User: The target is a DUF4180 domain-containing protein from Bacteroidota, possibly a single domain of it: MKFEVKIEEIKGREVGEIQSPNILVNNLDDGLDLLGDIYYQGIEVLIMQEKNFHPTFFDLSNGTAGEILQKFSNFRMCLIIVCDFSNFTKKSMKDFIRESNKGDLINFVQSLEEAEHRV

The starting binder is this nanobody: EVQLVESGGGVVQPGRSLRLSCAASGFVIELARMHWVRQAPGKGLEWIGNINGFGETDYNPSLKSLVTISRDDSTNTLYLQMNSLRAEDTAIYYCARGEGFGGGSSYYSLDFAYWGKGTLVTVSS

This is the structural model for those sequences.
Amino acid sequence: MKFEVKIEEIKGREVGEIQSPNILVNNLDDGLDLLGDIYYQGIEVLIMQEKNFHPTFFDLSNGTAGEILQKFSNFRMCLIIVCDFSNFTKKSMKDFIRESNKGDLINFVQSLEEAEHRV
Amino acid sequence: EVQLVESGGGVVQPGRSLRLSCAASGFVIELARMHWVRQAPGKGLEWIGNINGFGETDYNPSLKSLVTISRDDSTNTLYLQMNSLRAEDTAIYYCARGEGFGGGSSYYSLDFAYWGKGTLVTVSS
Repeated sequence: MKFEVKIEEIKGREVGEIQSPNILVNNLDDGLDLLGDIYYQGIEVLIMQEKNFHPTFFDLSNGTAGEILQKFSNFRMCLIIVCDFSNFTKKSMKDFIRESNKGDLINFVQSLEEAEHRV
Repeated sequence: EVQLVESGGGVVQPGRSLRLSCAASGFVIELARMHWVRQAPGKGLEWIGNINGFGETDYNPSLKSLVTISRDDSTNTLYLQMNSLRAEDTAIYYCARGEGFGGGSSYYSLDFAYWGKGTLVTVSS
């Protein structure tokens, strides 16, 4: 694991914010590395930036996002992705953001401040 | 602490099948890419294959038709099924895991962070 995580308690939960400018999730194996690392650090909510994912992650047709996010959900790891919604023009991704944001496990927000409120 | 314990080895006749087990503790096997490696007497290490946390397997092409890797997440156990055993399959069999908590270790380098003690399989009449 080669990234820094800012850890703090928000609303009684251990929250980790990824501090890397780099792509950390290129493929399925990277998703497992990330999940395993944060899980054993005791992090309950992970905040990441759109730039931490290879752009193809957000092309839902390849199945990568679905597999990785299902694993997060199975391990009860909450994930908040800070992104610019205007970057997502496909209906499938817009629908996915909307449906995900109805729950509390996988959320898309437009700023770090919003991410912290959503915790 | 991470521990890996292989079992199921022993003396077996040529042509028979054998299933080896690797009991894992100190981590959830479902998150990890797990490998099987063997070492025949007087030979180097030979990578057999692996299984990732999503259940996807990859095998040494020379062994692909003879082996199957699986795992049982509820018992935290990795398995190696070997069929049509031959004398040249006599070896110590190891399970192994990389340093990462997920599947991020290089699996073709054989430079794994965690190894079991091995279990001996002898194929002999």

Where do they meet?

Reply: The nanobody sits on a helical surface of the target. Every structure and outcome here is a prediction, with no binding measurement behind it. Residues are numbered sequentially along each chain, not by an antibody scheme.

In the binder's CDR1 loop, V28, E30 and L31 gather around target F75. V28 also makes a backbone hydrogen bond to target Y40, and L31 touches target L35. Salt bridges join binder E30 to target K71 and binder R33 to target D29. In CDR2, G53 makes a backbone hydrogen bond to target K71, while F54 rests against target L28, L32, E67, I68 and K71. In CDR3, F101 lies over target G36, D37 and Y40, and G102 makes a backbone hydrogen bond to target D33. The binder's framework R71 sits near the similarly charged target K71.

User: What does the binder swap G103N do in CDR3?

Reply: G103N scores above the starting design. Glycine only grazes target D29 and D33. Asparagine settles against both, reaches target L32, and hydrogen bonds to D33 through backbone and side chain. A small amide that donates hydrogen bonds plausibly suits this acidic patch. This variant becomes the parent sequence, the one that further swaps build on and are compared with.

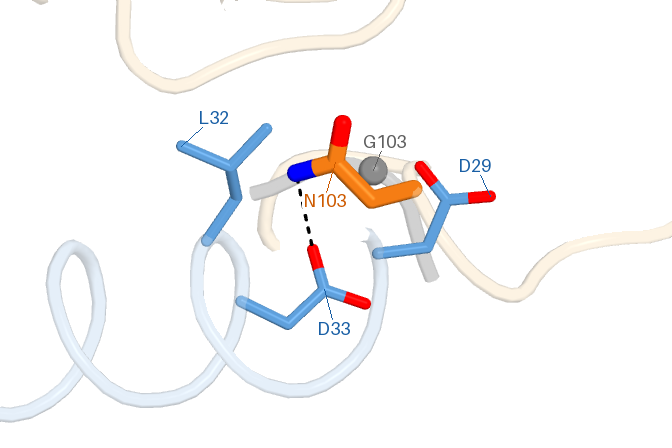
G103N is shown with the old residue in gray, the new side chain in orange, and target D29, L32 and D33 in blue. Each close-up shows one of several predicted models, with close polar atoms joined by dashes; the text goes by what most predictions agree on, which may be fewer bonds.

User: How about F54K in CDR2?

Reply: F54K is computed to be strongly unfavorable. The phenylalanine lies against target L28, L32, E67 and K71, whereas the lysine variant cannot be placed reliably. A likely cost is putting a positive charge beside leucines and another lysine.

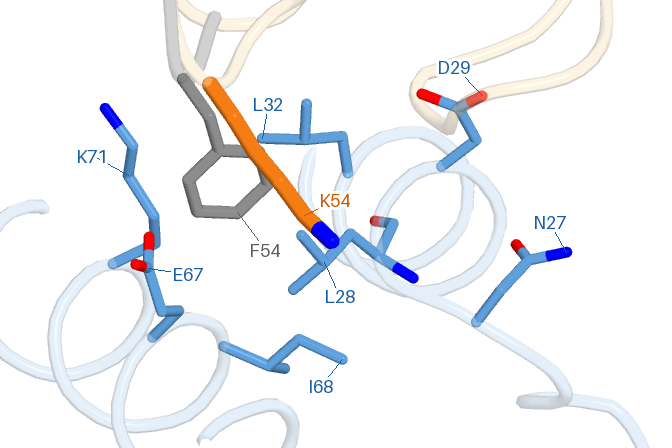
The F54K variant is laid onto the parent's pose, beside target N27, L28, D29, L32, E67, I68 and K71.

User: And R33Y in CDR1?

Reply: It scores far below the parent sequence. Binder R33 pairs with the negative charge of target D29, which neutral tyrosine cannot do. The variant has no dependable pose, so blaming the missing salt bridge is an inference.

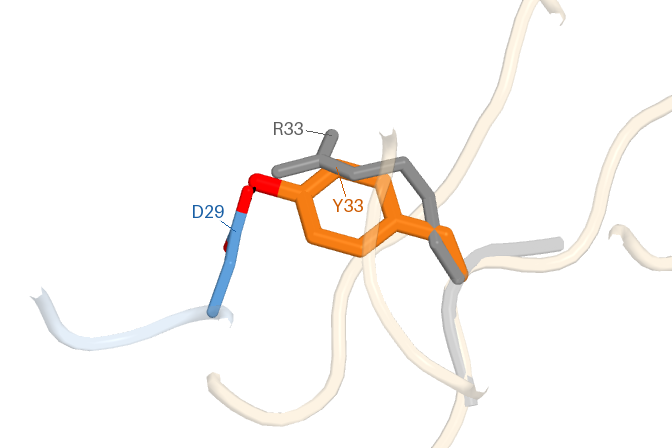
Binder swap R33Y is shown with target D29.

User: What about R33W at the same position?

Reply: R33W is also computed to be highly unfavorable, and its placement is uncertain. Tryptophan offers a broad ring but no positive charge for target D29. Both aromatic swaps suggest that bulk cannot replace the arginine's ion pair, so R33 stays.

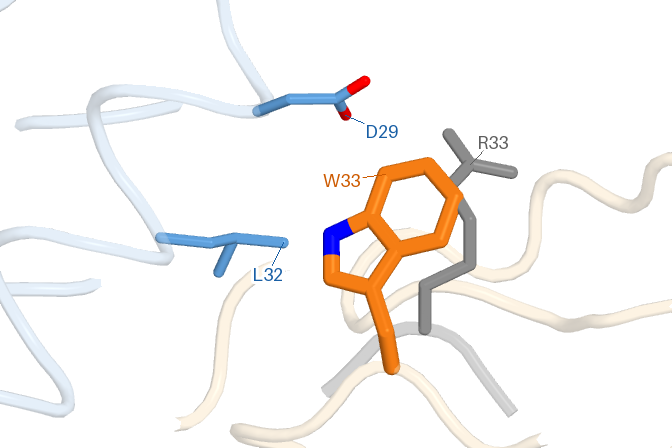
Binder swap R33W appears beside target D29 and L32.

User: How does G104R fare in CDR3?

Reply: This variant scores below the parent sequence. Arginine keeps the glycine's backbone hydrogen bond to target D33, adds contact with target M1, D30 and D33, and forms a salt bridge to D30. Those gains do not explain the decline. Perhaps the loop depends on glycine's backbone freedom.

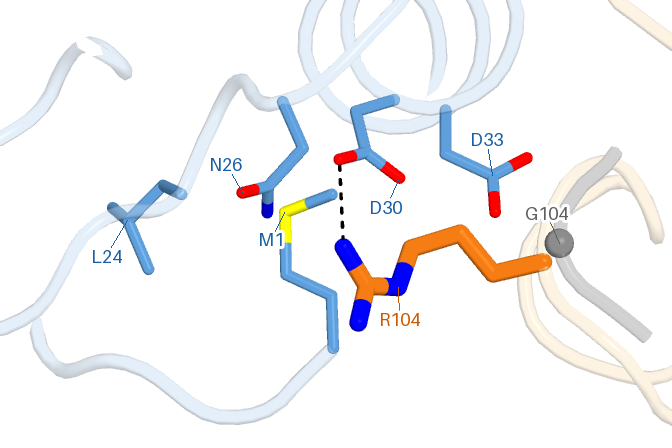
G104R is drawn with target M1, L24, N26, D30 and D33.

User: What happens with F101I in that loop?

Reply: F101I is computed to be unfavorable. The ring covers target G36 and Y40, but isoleucine only brushes target D37 and Y40. Although binder L31 gains target Y39, binder N103 loses its packing against target D29 and L32 and its side-chain hydrogen bond to D33. A shorter side chain, branched near the backbone, may fit poorly and shift its neighbors.

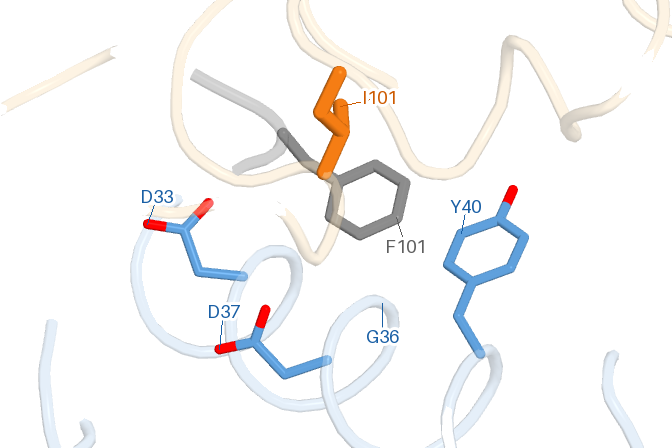
F101I is shown near target D33, G36, D37 and Y40.

User: Back in CDR2, what does F54L give?

Reply: It scores far below the parent sequence. Leucine keeps target L28 and L32 but falls short of E67 and K71. Elsewhere, binder F27 gains target Y40 and binder L31 gains target Y39, while binder N103 packs less against target D33. Being hydrophobic seems insufficient here, since the ring also spans both sides of the patch.

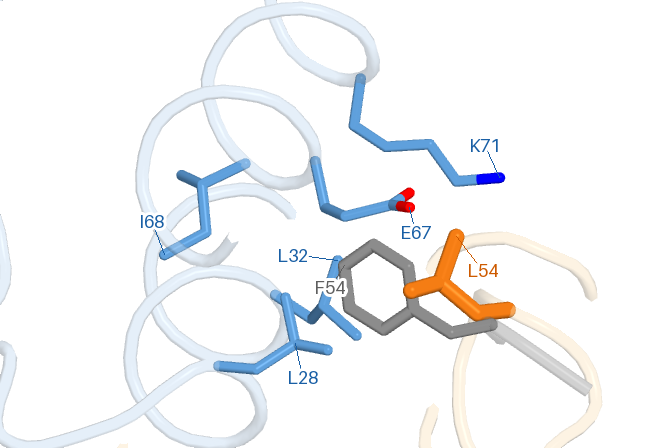
F54L appears among target L28, L32, E67, I68 and K71.

User: And N103P in CDR3?

Reply: N103P is computed to be very unfavorable. Proline retains contact with target D29 but gives up L32 and D33, hydrogen bonds included. Binder G104 loses its backbone bond to target D33 too, although binder F101 gains one and binder L31 reaches target Y39. Proline has no hydrogen to donate and stiffens the backbone, which probably disrupts the loop's fit around the aspartate.

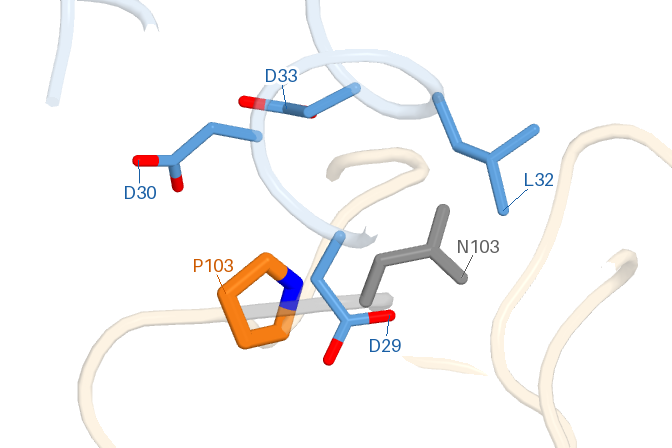
N103P is drawn beside target D29, D30, L32 and D33.

User: What is the result for L31R in CDR1?

Reply: The variant scores far below the parent sequence. Leucine nestles against target L35, G36 and F75, and no trustworthy pose emerges with arginine. That nonpolar surface presumably offers little to compensate for burying a charge.

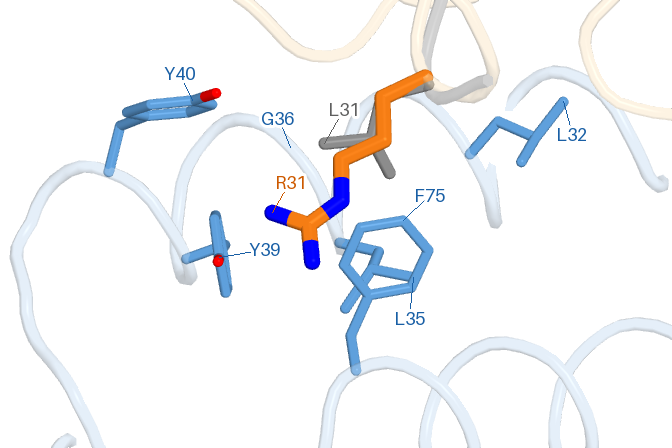
The L31R variant is overlaid on the parent's pose, with target L32, L35, G36, Y39, Y40 and F75.

User: How does L31Y compare with the parent?

Reply: L31Y is computed to be strongly unfavorable as well, again without a reliable pose. Tyrosine is neutral, so charge alone cannot explain both results. The space by target L35, G36 and F75 may call for a compact, nonpolar side chain.

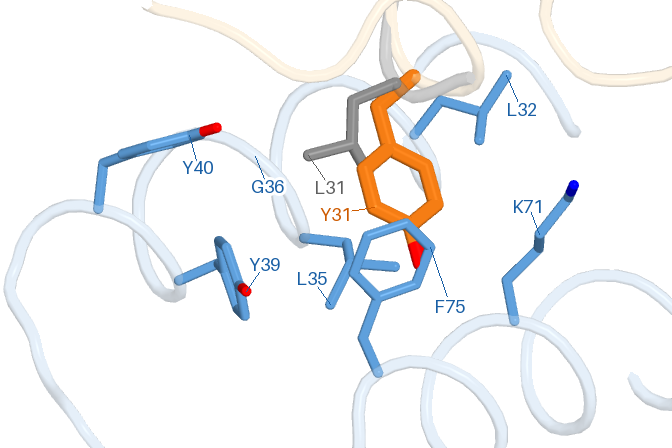
The L31Y variant is laid onto the parent's pose, near target L32, L35, G36, Y39, Y40, K71 and F75.

User: What about F101M in CDR3?

Reply: F101M is computed to be favorable. Methionine preserves the ring's contacts with target G36 and Y40 and adds D33, while binder L31 picks up target Y39. Glycine leaves a shallow hollow on a helix, and a flexible, unbranched chain may follow that surface more closely. The parent sequence now carries G103N+F101M.

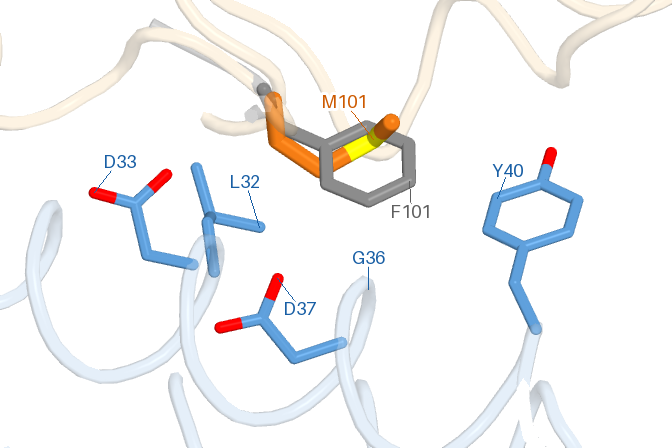
F101M is shown with target L32, D33, G36, D37 and Y40.

User: On that background, what does F54W do in CDR2?

Reply: It scores far below the parent sequence. Tryptophan keeps target L28, L32, E67 and K71 and hydrogen bonds to D29, but misses I68, which phenylalanine touches in this parent. Binder R33 loses its salt bridge to target D29, and binder N52 loses both its hydrogen bond to that aspartate and its contact with target L32. The larger ring seems to displace useful neighbors, outweighing new contacts from binder F27 to target Y40 and binder V28 to target Y39.

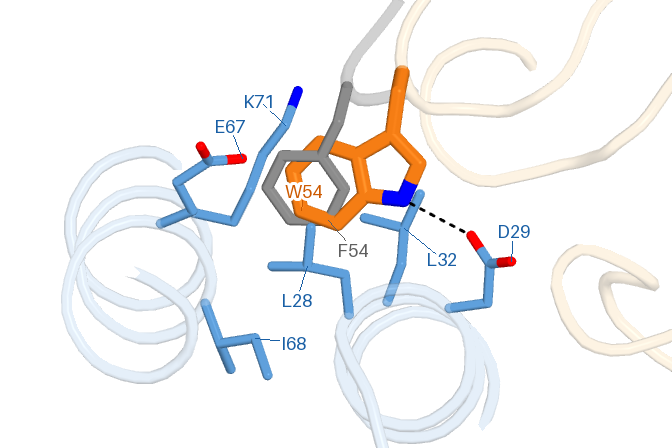
F54W appears among target L28, D29, L32, E67, I68 and K71.

User: How does N103Y fare in CDR3?

Reply: This swap is computed to be highly unfavorable. Asparagine fits against target D29, L32 and D33, whereas tyrosine merely skims target K2 and D33 and forms no hydrogen bond to them. Binder L31 gains target Y40, but the ring is probably too large for the asparagine's niche.

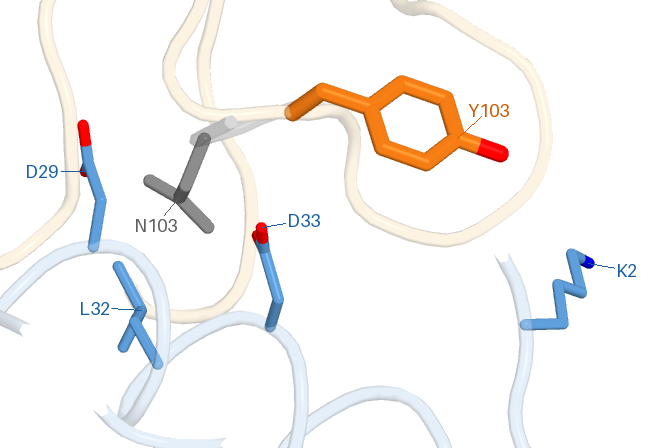
N103Y is drawn with target K2, D29, L32 and D33.

User: And M101V nearby?

Reply: M101V scores far below the parent sequence. Valine touches target D33 and D37, leaving G36 and Y40, though binder L31 now reaches Y40. Binder N103 and G104 lose their backbone bonds to target D33, and N103 also loses target L32. As with isoleucine, a short, branched side chain appears to unsettle the loop.

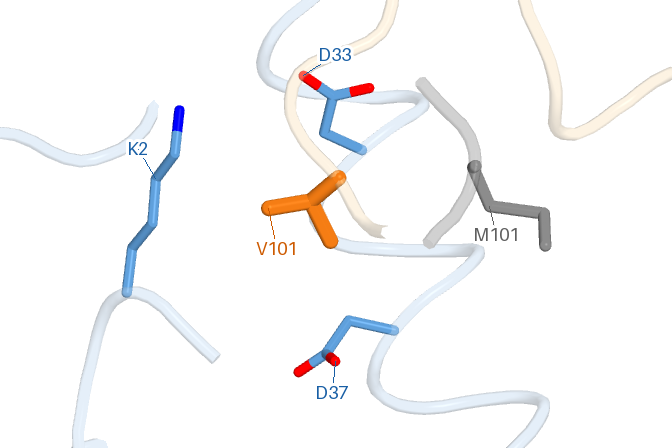
M101V is shown with the old binder laid onto the new pose, beside target K2, D33 and D37.

User: What does G104Y do in the same loop?

Reply: It is computed to be very unfavorable. The glycine's backbone hydrogen bond to target D33 disappears, and tyrosine makes only glancing contact with target D30 and D33. Since arginine keeps that bond and still scores lower, glycine's small size or flexibility probably matters too.

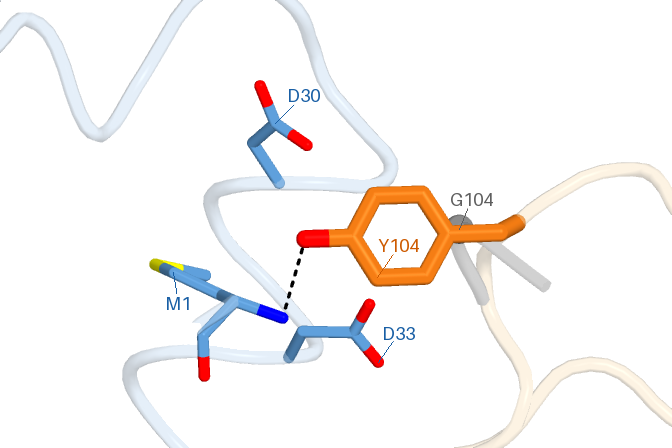
G104Y appears near target M1, D30 and D33.

User: What about N103G, which restores the starting residue?

Reply: N103G scores far below the parent sequence. Glycine keeps a backbone hydrogen bond to target D33, but the side-chain bond and the packing against target D29, L32 and D33 are gone, while binder L31 gains target Y40. This suggests that the asparagine side chain still contributes alongside M101.

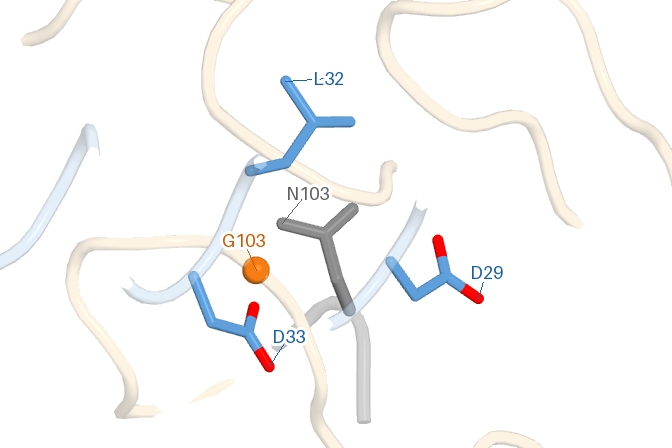
N103G is drawn beside target D29, L32 and D33.

User: Which design comes out best overall?

Reply: G103N+F101M scores far above the start, and its interface is predicted with confidence. Its sequence is: EVQLVESGGGVVQPGRSLRLSCAASGFVIELARMHWVRQAPGKGLEWIGNINGFGETDYNPSLKSLVTISRDDSTNTLYLQMNSLRAEDTAIYYCARGEGMGNGSSYYSLDFAYWGKGTLVTVSS

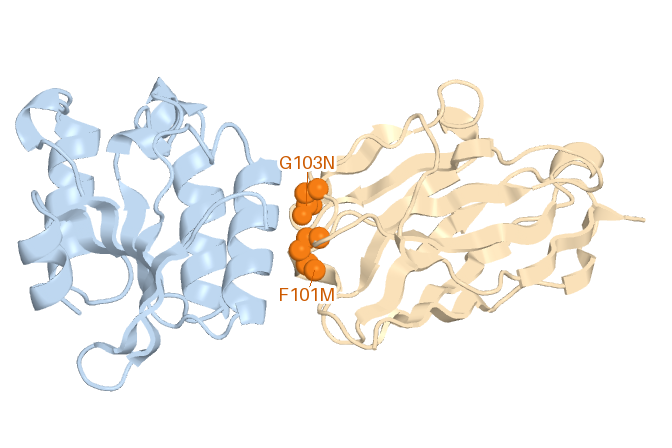
The final complex shows the target in pale blue, the binder in pale orange, and the G103N+F101M side chains as orange spheres.

User: So what does this target want from a binder?

Reply: The predictions favor closely fitted nonpolar side chains beside polar partners for the target's aspartates. Binder position 31 prefers leucine against target L35, G36, Y39 and F75. Position 54 prefers phenylalanine, spanning target L28 and L32 to E67, I68 and K71. Position 101 prefers flexible methionine across target D33, G36 and Y40.

On the acidic side, they favor positively charged binder R33 opposite target D29, with the small amide of N103 and the backbone of G104 holding target D33. Binder V28, E30, N52 and G53 also make contacts, but no swap tests them. Nor does any test the like-charge pairs of binder E56 with target D29 and binder R71 with target K71.

The predictions disfavor aromatics at binder position 33, bulky or charged replacements at 31, a change of size or charge at 54, and branching near the backbone at 101. They also disfavor proline, tyrosine or glycine at 103 and large side chains at 104. An added salt bridge or hydrogen bond is not enough by itself: the favorable swaps add contact while largely preserving the interactions around them.